# A nanobody against a Paenibacillus stalk domain-containing protein

A phenylalanine on one strand of the target offered a nanobody both an aromatic ring to pack against and a backbone to pair with. The target was a stalk domain-containing protein from Paenibacillus, possibly just one domain of it. All structures and binding outcomes here were computed, and none came from an assay.

Target sequence: MSCVTPVSKQLFVPAKAAFEAKGAKFSADTKVITVTKGSNKLEFPVYKSIATLNGKHSTLNGVIVFNGIDYFVPQQAIDLIQ

Starting nanobody: QVQLQESGGGLVQPGGSLRLSCAASGSISSFYFMGWYRQDPGKGRELVALIYSNGRTKYAGSVKGRFTISRDNAKNTVYLEMSSLKPEDTAVYYCNAFSRESPDYMLAFWGQGTQVTVSS

Predicted complex (target, then binder):
Amino acid sequence: MSCVTPVSKQLFVPAKAAFEAKGAKFSADTKVITVTKGSNKLEFPVYKSIATLNGKHSTLNGVIVFNGIDYFVPQQAIDLIQ
Amino acid sequence: QVQLQESGGGLVQPGGSLRLSCAASGSISSFYFMGWYRQDPGKGRELVALIYSNGRTKYAGSVKGRFTISRDNAKNTVYLEMSSLKPEDTAVYYCNAFSRESPDYMLAFWGQGTQVTVSS
């Protein structure tokens, strides 16, 4: 019925390293992560499960978190930018 | 293998109080942090409260001063004490934990959720 069920065990990766490995520019503050590559701008409010790509909203399958050192995102978030 | 089980949700009048519990099947001292998130139907999840392995806490601004997160390592349980409840607090509340797997990734674990409804 609901096709989107939270995964009980889910992989999260360090956002800065992962996005930079795809050639994107990464910046973040306590409220939002911003990723740019070419003409694309991707934003992730920290501690929420939403994303904005060039102004269009989508829902992630996990919540953006900060572990005290790095920001972590679900793999789905990395896949939003080519 | 980690399982998280929430309990303590229910229907309460505005101004009332509830205590949510999240029992883990493994040692909670092995996590970076545990916490509570909430979600309205059709919307994304958002943070309510976190408790780190060193005991530090973080709260969403909308609940600061009203909610308290705590843990009991001997019982492998994390609690959310909710007071001065408002209709805006109505949501499904999810327990969550992030494990220390490696420098290159974390694993997130989620419970199935418990409904909290605040209405007169």
């Amino acid at each position: 019925m609901s096709c989107v069920t939270p995964v009980s065990k889910q992989l999260f990766v360090p956002a800065k390293a992962a996005f930079e490995a795809k050639g994107a520019k990464f910046s973040a503050d306590t409220k939002v992560i911003t990723v740019t590559k070419g003409s694309n701008k991707l934003e992730f409010p920290v501690y929420k499960s939403i994303a904005t790509l060039n102004g269009k909203h989508s829902t992630l399958n996990g919540v953006i978190v900060f572990n005290g050192i790095d920001y972590f995102v679900p793999q789905q978030a990395i896949d939003l930018i080519q | 293998q980690v399982q998280l089980q929430e309990s303590g949700g229910g229907l309460v009048q505005p101004g009332g109080s509830l205590r949510l519990s999240c029992a883990a099947s493994g040692s909670i001292s092995s996590f970076y942090f545990m916490g509570w998130y909430r979600q309205d139907p059709g919307k994304g999840r958002e943070l309510v409260a976190l408790i780190y392995s060193n005991g530090r806490t973080k709260y969403a601004g909308s609940v600061k001063g009203r909610f308290t997160i705590s843990r009991d390592n001997a019982k492998n349980t994390v609690y959310l004490e909710m007071s001065s409840l408002k209709p805006e607090d109505t949501a499904v509340y999810y327990c969550n934990a992030f494990s220390r797997e490696s420098p290159d990734y974390m694993l997130a674990f989620w419970g199935q959720g418990t409904q909290v409804t605040v209405s007169s």

Residues are numbered sequentially along each chain, without an antibody scheme. Initially, the binder's CDR3 and adjoining framework paired with the target backbone at S8, Q10 and F12, while binder L47, L50 and K58 packed on target Y47. Each variant was built on the template, the best design so far.

## F98S and F109Y

Binder F98 packed on target F12 and V65, and binder F109 on target K9. Together, F98S and F109Y reduced predicted binding. No reliable pose emerged. Serine may have left a hydrophobic gap, though either mutation could have been responsible.

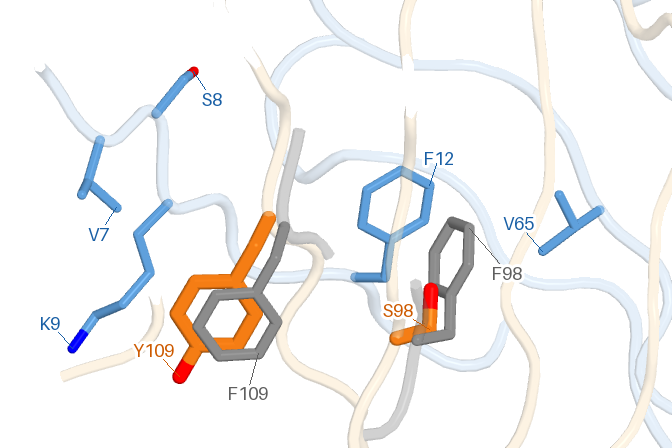
F98S and F109Y near target K9, F12 and V65, with old side chains gray, new ones orange and target residues blue. Each close-up shows one of several predicted models, with close polar atoms joined by dashes; only those that persist from model to model count as bonds in the text.

## K58Q and M106T

Binder K58 lay against target Y47, while binder M106 paired backbones with target F12 and touched N67 and F72. Under K58Q and M106T, predicted affinity moved downward. The pose became uncertain, perhaps because shorter side chains reached those surfaces poorly.

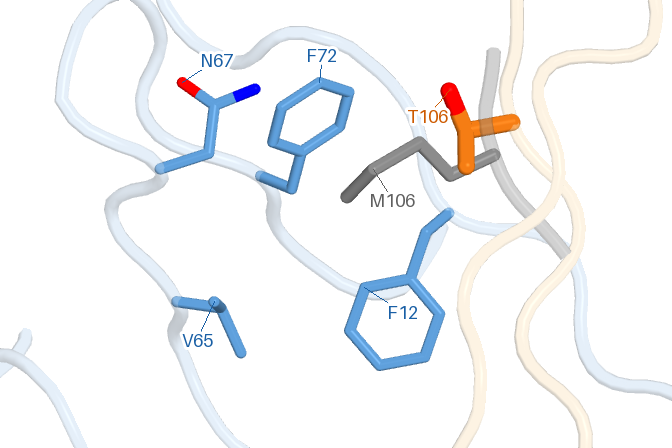
M106T beside target F12, N67 and F72.

## F33Y and Y105I

Binder F33 rested on target V65 and N67, and binder Y105 on target L11. The F33Y and Y105I pair hindered modelled binding. Without a dependable pose, neither the added hydroxyl nor the lost ring could be singled out.

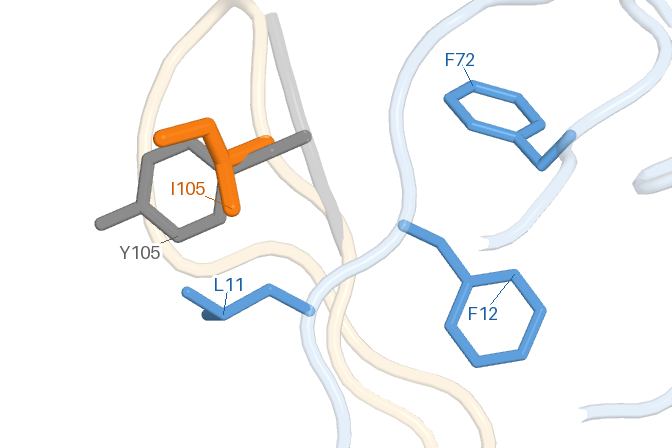
Y105I beside target L11 and F12.

## Y52F and F109N

Binder Y52 hydrogen-bonded to the backbone of target F66, and binder F109 covered target K9. The Y52F/F109N variant was predicted to perform worse than the template. It could not be placed confidently. Losing the bonding hydroxyl or the ring over the lysine could each explain this.

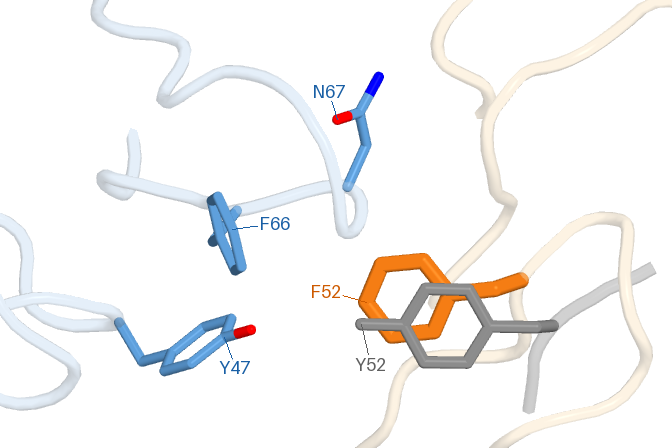
Y52F beside target Y47, F66 and N67.

## D104N and Y105R

Binder D104 grazed target F12, V13 and P14, while binder Y105 contacted target L11. Introducing D104N and Y105R left predicted affinity about unchanged, and the starting design remained the template. Asparagine packed on target P14 and arginine on L11, suggesting that this contact did not require a ring.

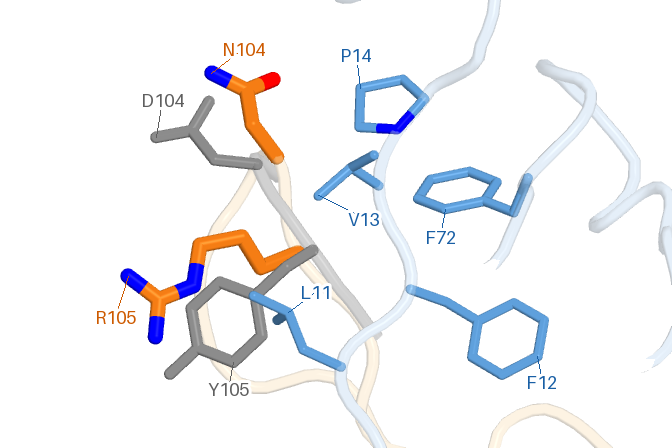
D104N and Y105R near target L11 and P14.

## F33M and A108G

Binder F33 sat on target V65 and N67, while binder A108 paired backbones with target Q10 and touched F12. F33M with A108G improved predicted binding and became the template. Methionine kept both contacts, and glycine kept only the backbone bond. Binder Y32 gained packing and a hydrogen bond at target N67, which binder M106 left. Less bulk may have let the loops settle differently, but neither mutation was tested alone.

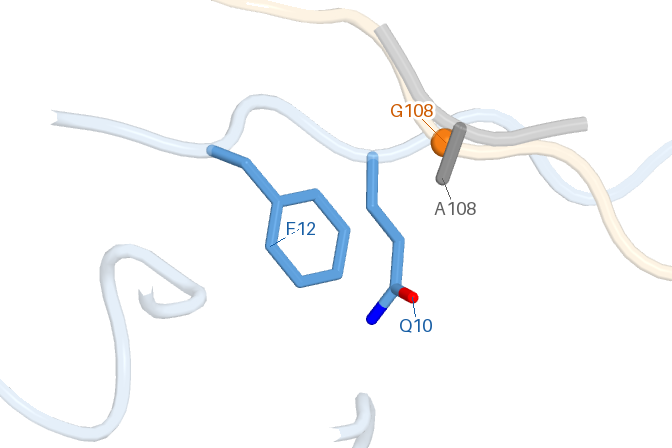
A108G beside target Q10 and F12.

## K58T and Y105R

Binder K58 packed on target Y47, and binder Y105 on target L11. In this binder, K58T with Y105R reduced computed binding. Arginine again reached target L11, but threonine made no lasting contact. Since Y105R had been tolerated in another pairing, shortening the lysine was the likelier cause.

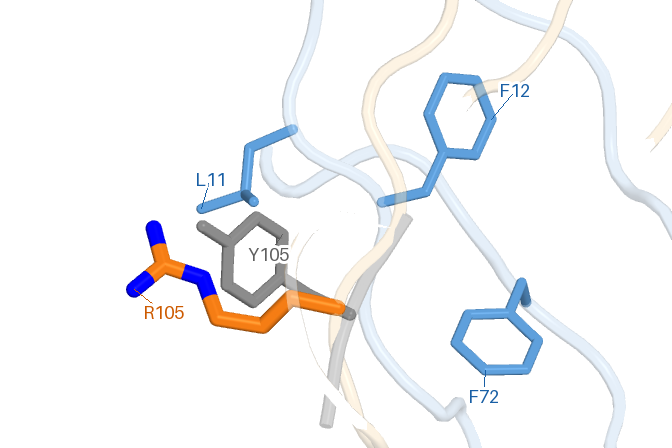
Y105R beside target L11 and F12.

## L107R and F109I

Binder L107 spanned target K9 and L11, and binder F109 also touched K9. Under L107R and F109I, predicted affinity fell. Arginine lost target L11 and brought positive charge close to K9, while isoleucine only brushed S8. Repulsion and lost ring packing plausibly outweighed a new contact between binder Q1 and target K9.

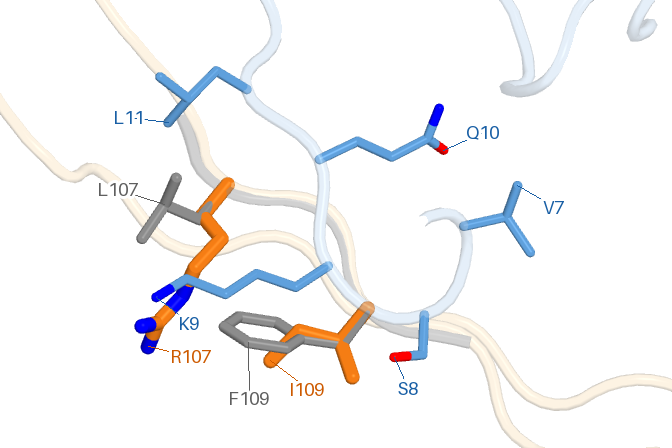
L107R and F109I near target S8, K9 and L11.

## Y32R and L107N

Binder Y32 packed on target N67 and bonded to its backbone, while binder L107 touched target K9 and L11. Y32R with L107N was roughly binding-neutral in the prediction and was not retained. Arginine kept only the packing, asparagine kept only target K9, and binder M106 regained target N67. Leaving target L11 thus seemed tolerable, strengthening the suspicion that charge or F109I had hurt the previous variant.

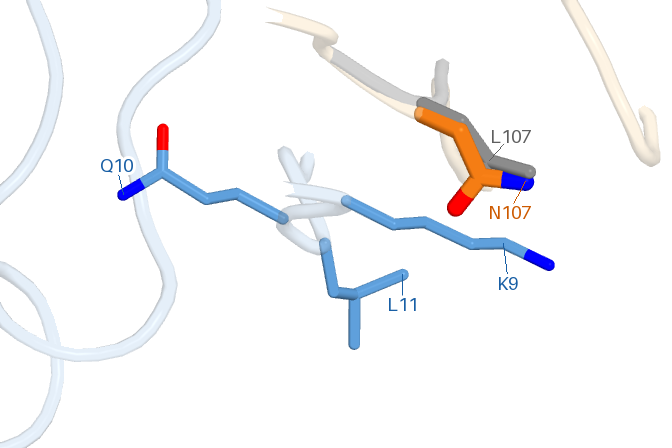
L107N beside target K9 and L11.

## F98W

Binder F98 nestled against target F12 and V65. The F98W variant was predicted to perform far worse than the template. No convincing pose remained, suggesting that this hydrophobic spot could not accommodate the larger indole.

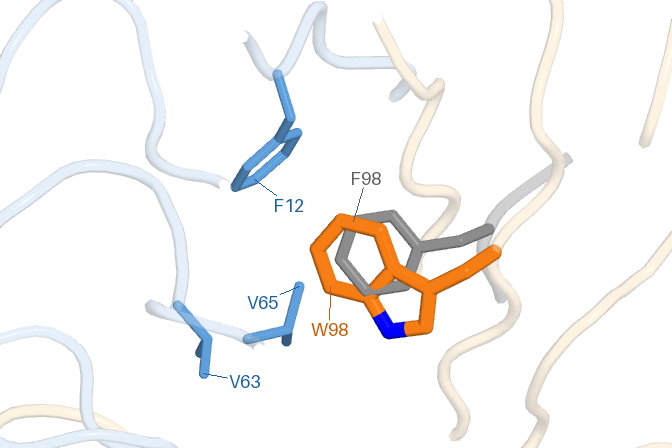
F98W near target F12, V63 and V65.

## Y32E

Binder Y32, in CDR1, lay against target N67 and bonded to its backbone. Introducing Y32E increased predicted affinity, giving a new template. Glutamate hydrogen-bonded to the side chain of target N67 instead, and a carboxylate is a good acceptor for an amide. At target Y47, binder Y37 gained packing and binder Y52 a hydrogen bond, so the benefit may have been partly indirect.

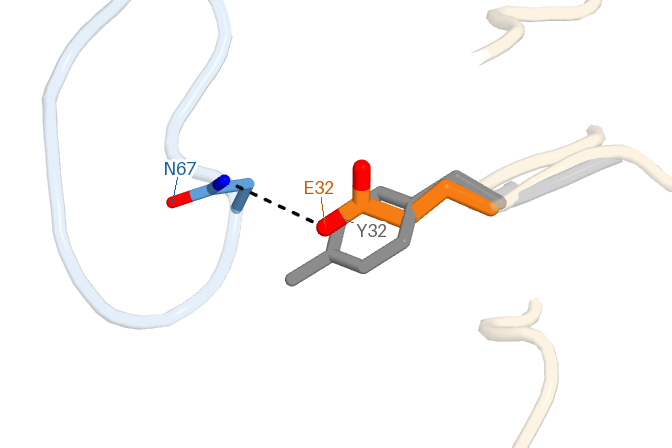
Y32E beside target N67.

## P103L and G108L

Binder P103 skimmed target P14, and binder G108 paired backbones with target Q10. P103L with G108L impaired modelled binding. Binder L103 found no stable partner. Binder L108 kept the pairing and reached target F12, but binder W110 lost a hydrogen bond to target Q10. Crowding at 108 or losing proline's rigidity might have been responsible.

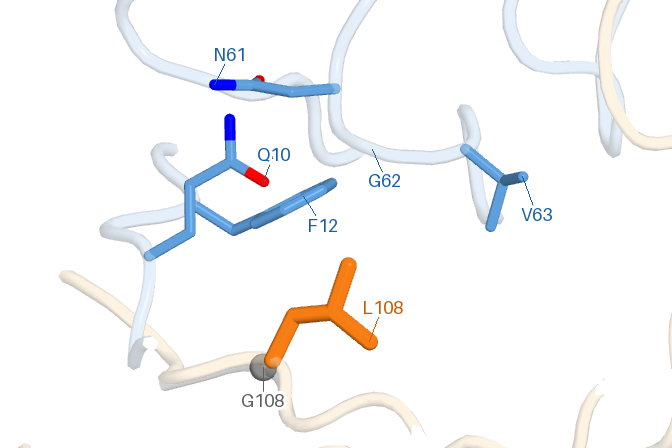
G108L beside target Q10 and F12.

## E32K

Binder E32 hydrogen-bonded to target N67. In this binder, E32K reduced predicted binding. Lysine hardly reached that asparagine, although binder M106 now touched it and binder F109 gained target V7. The lost hydrogen bond probably mattered more than this extra packing.

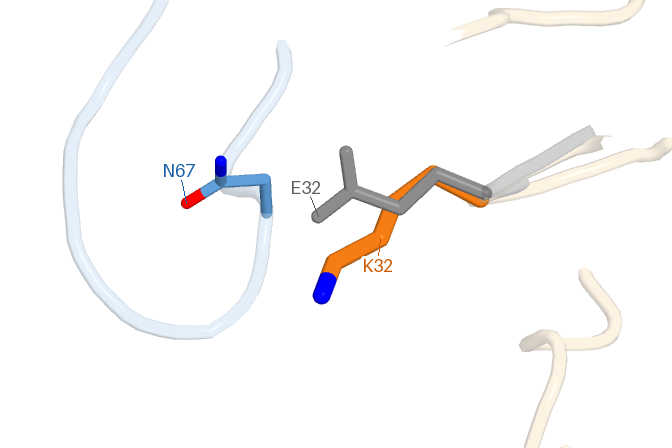
E32K beside target N67.

## Y52R

Binder Y52, in CDR2, bonded to target Y47 and the F66 backbone, and packed on N67. Under Y52R, predicted affinity moved upward, and the variant became the template. Arginine kept both hydrogen bonds but shed the packing. Its flexible chain and guanidinium donors may have allowed better geometry, though the contacts alone did not explain the gain.

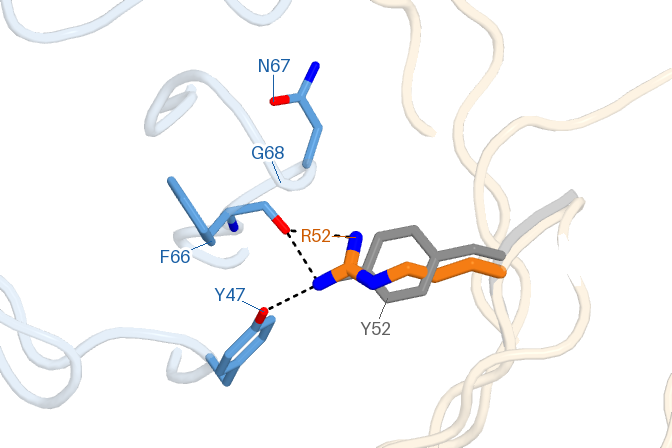
Y52R beside target Y47, F66 and N67.

## K58L and R100W

Binder K58 rested on target Y47, and binder R100 only grazed target N67. K58L with R100W greatly hindered predicted binding. Leucine kept target Y47, tryptophan reached F72, and binder Y105 gained target V13 and P14. However, binder R52 traded its bonds to target Y47 and F66 for one to the N67 backbone, a rearrangement that may have cost more than the packing supplied.

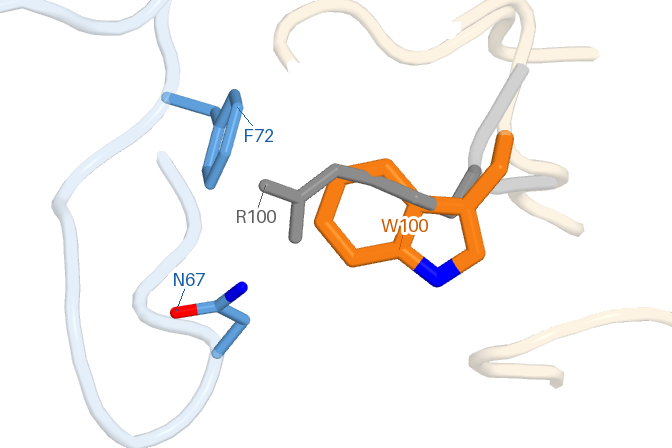
R100W beside target N67 and F72.

## Y105N and G108R

Binder Y105 touched target L11, and binder G108 paired with target Q10. The Y105N/G108R variant was computed to perform far worse than the template. Asparagine kept target L11, while arginine retained the pairing, bonded to the Q10 side chain and touched F12. Elsewhere, binder L4 gained target V7, but binder Y37 and L50 left target Y47, and binder R45 lost its backbone pairing with target S49. Bulk at 108 may have tilted the nanobody.

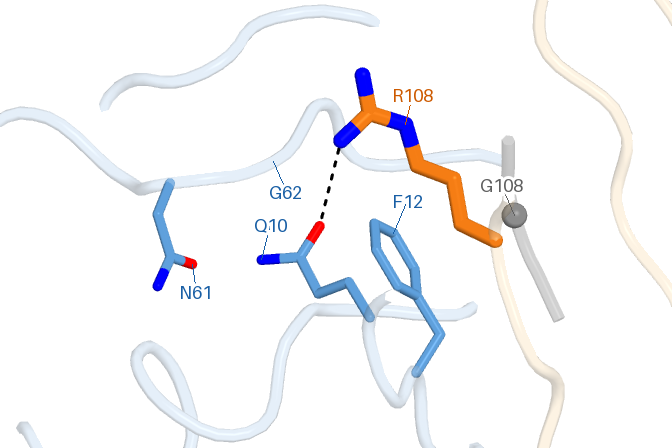
G108R beside target Q10 and F12.

## S99V and M106H

Binder S99 had no persistent target contact, while binder M106 paired with target F12 and packed on F72. Introducing S99V and M106H increased predicted affinity, and both were kept. Histidine preserved methionine's contacts, and valine stayed off the target. Binder F98 exchanged target V63 for F72, and binder Y37 left target Y47. Valine may have stiffened CDR3, or histidine's ring may have suited the aromatic patch.

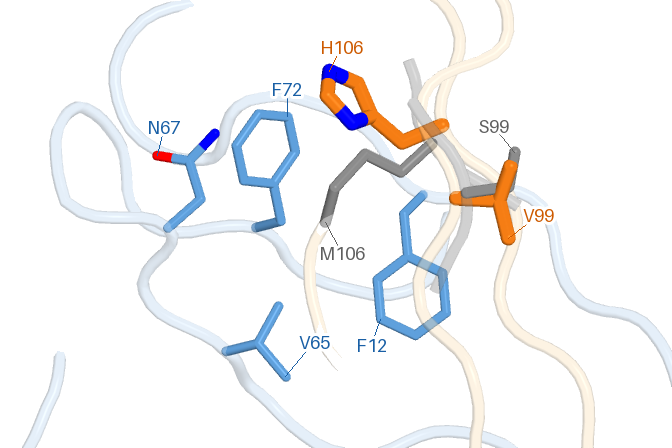
S99V and M106H near target F12 and F72.

## The final design

The last variant was the best overall, carrying Y32E, F33M, Y52R, S99V, M106H and A108G. It was predicted to bind far better than the starting design, with a confidently modelled interface.

Final nanobody: QVQLQESGGGLVQPGGSLRLSCAASGSISSFEMMGWYRQDPGKGRELVALIRSNGRTKYAGSVKGRFTISRDNAKNTVYLEMSSLKPEDTAVYYCNAFVRESPDYHLGFWGQGTQVTVSS

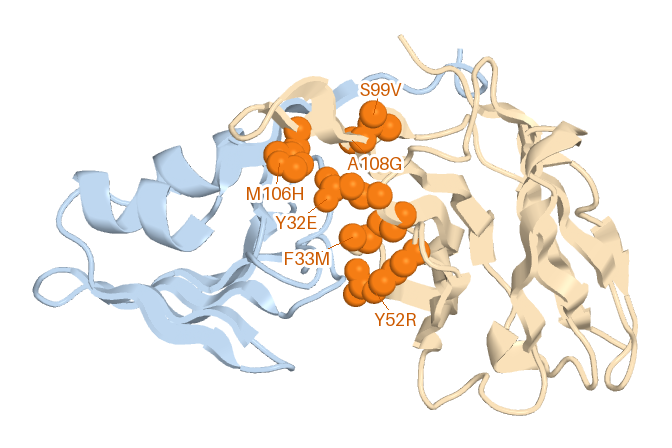
The final complex, with the target pale blue, the binder pale orange and mutated side chains as orange spheres.

## What the target wanted

The predictions favored backbone pairing from binder 106, 108 and 110 to target F12, Q10 and S8, with phenylalanine at binder 98 against target F12, V65 and F72. Glycine at binder 108, methionine at 33 and histidine at 106 fitted well, although each arrived with another mutation.

Polar contacts favored glutamate at binder 32 for target N67, and arginine at binder 52 for target Y47 and the F66 backbone. The best design also kept binder L47, L50 and K58 on target Y47, binder F109 on target K9, and a salt bridge from binder E46 to target K48.

The predictions argued directly against tryptophan at binder 98 and lysine at 32. Paired mutations more tentatively discouraged bulk at binder 108, replacing binder K58 or F109, and positive charge beside target K9.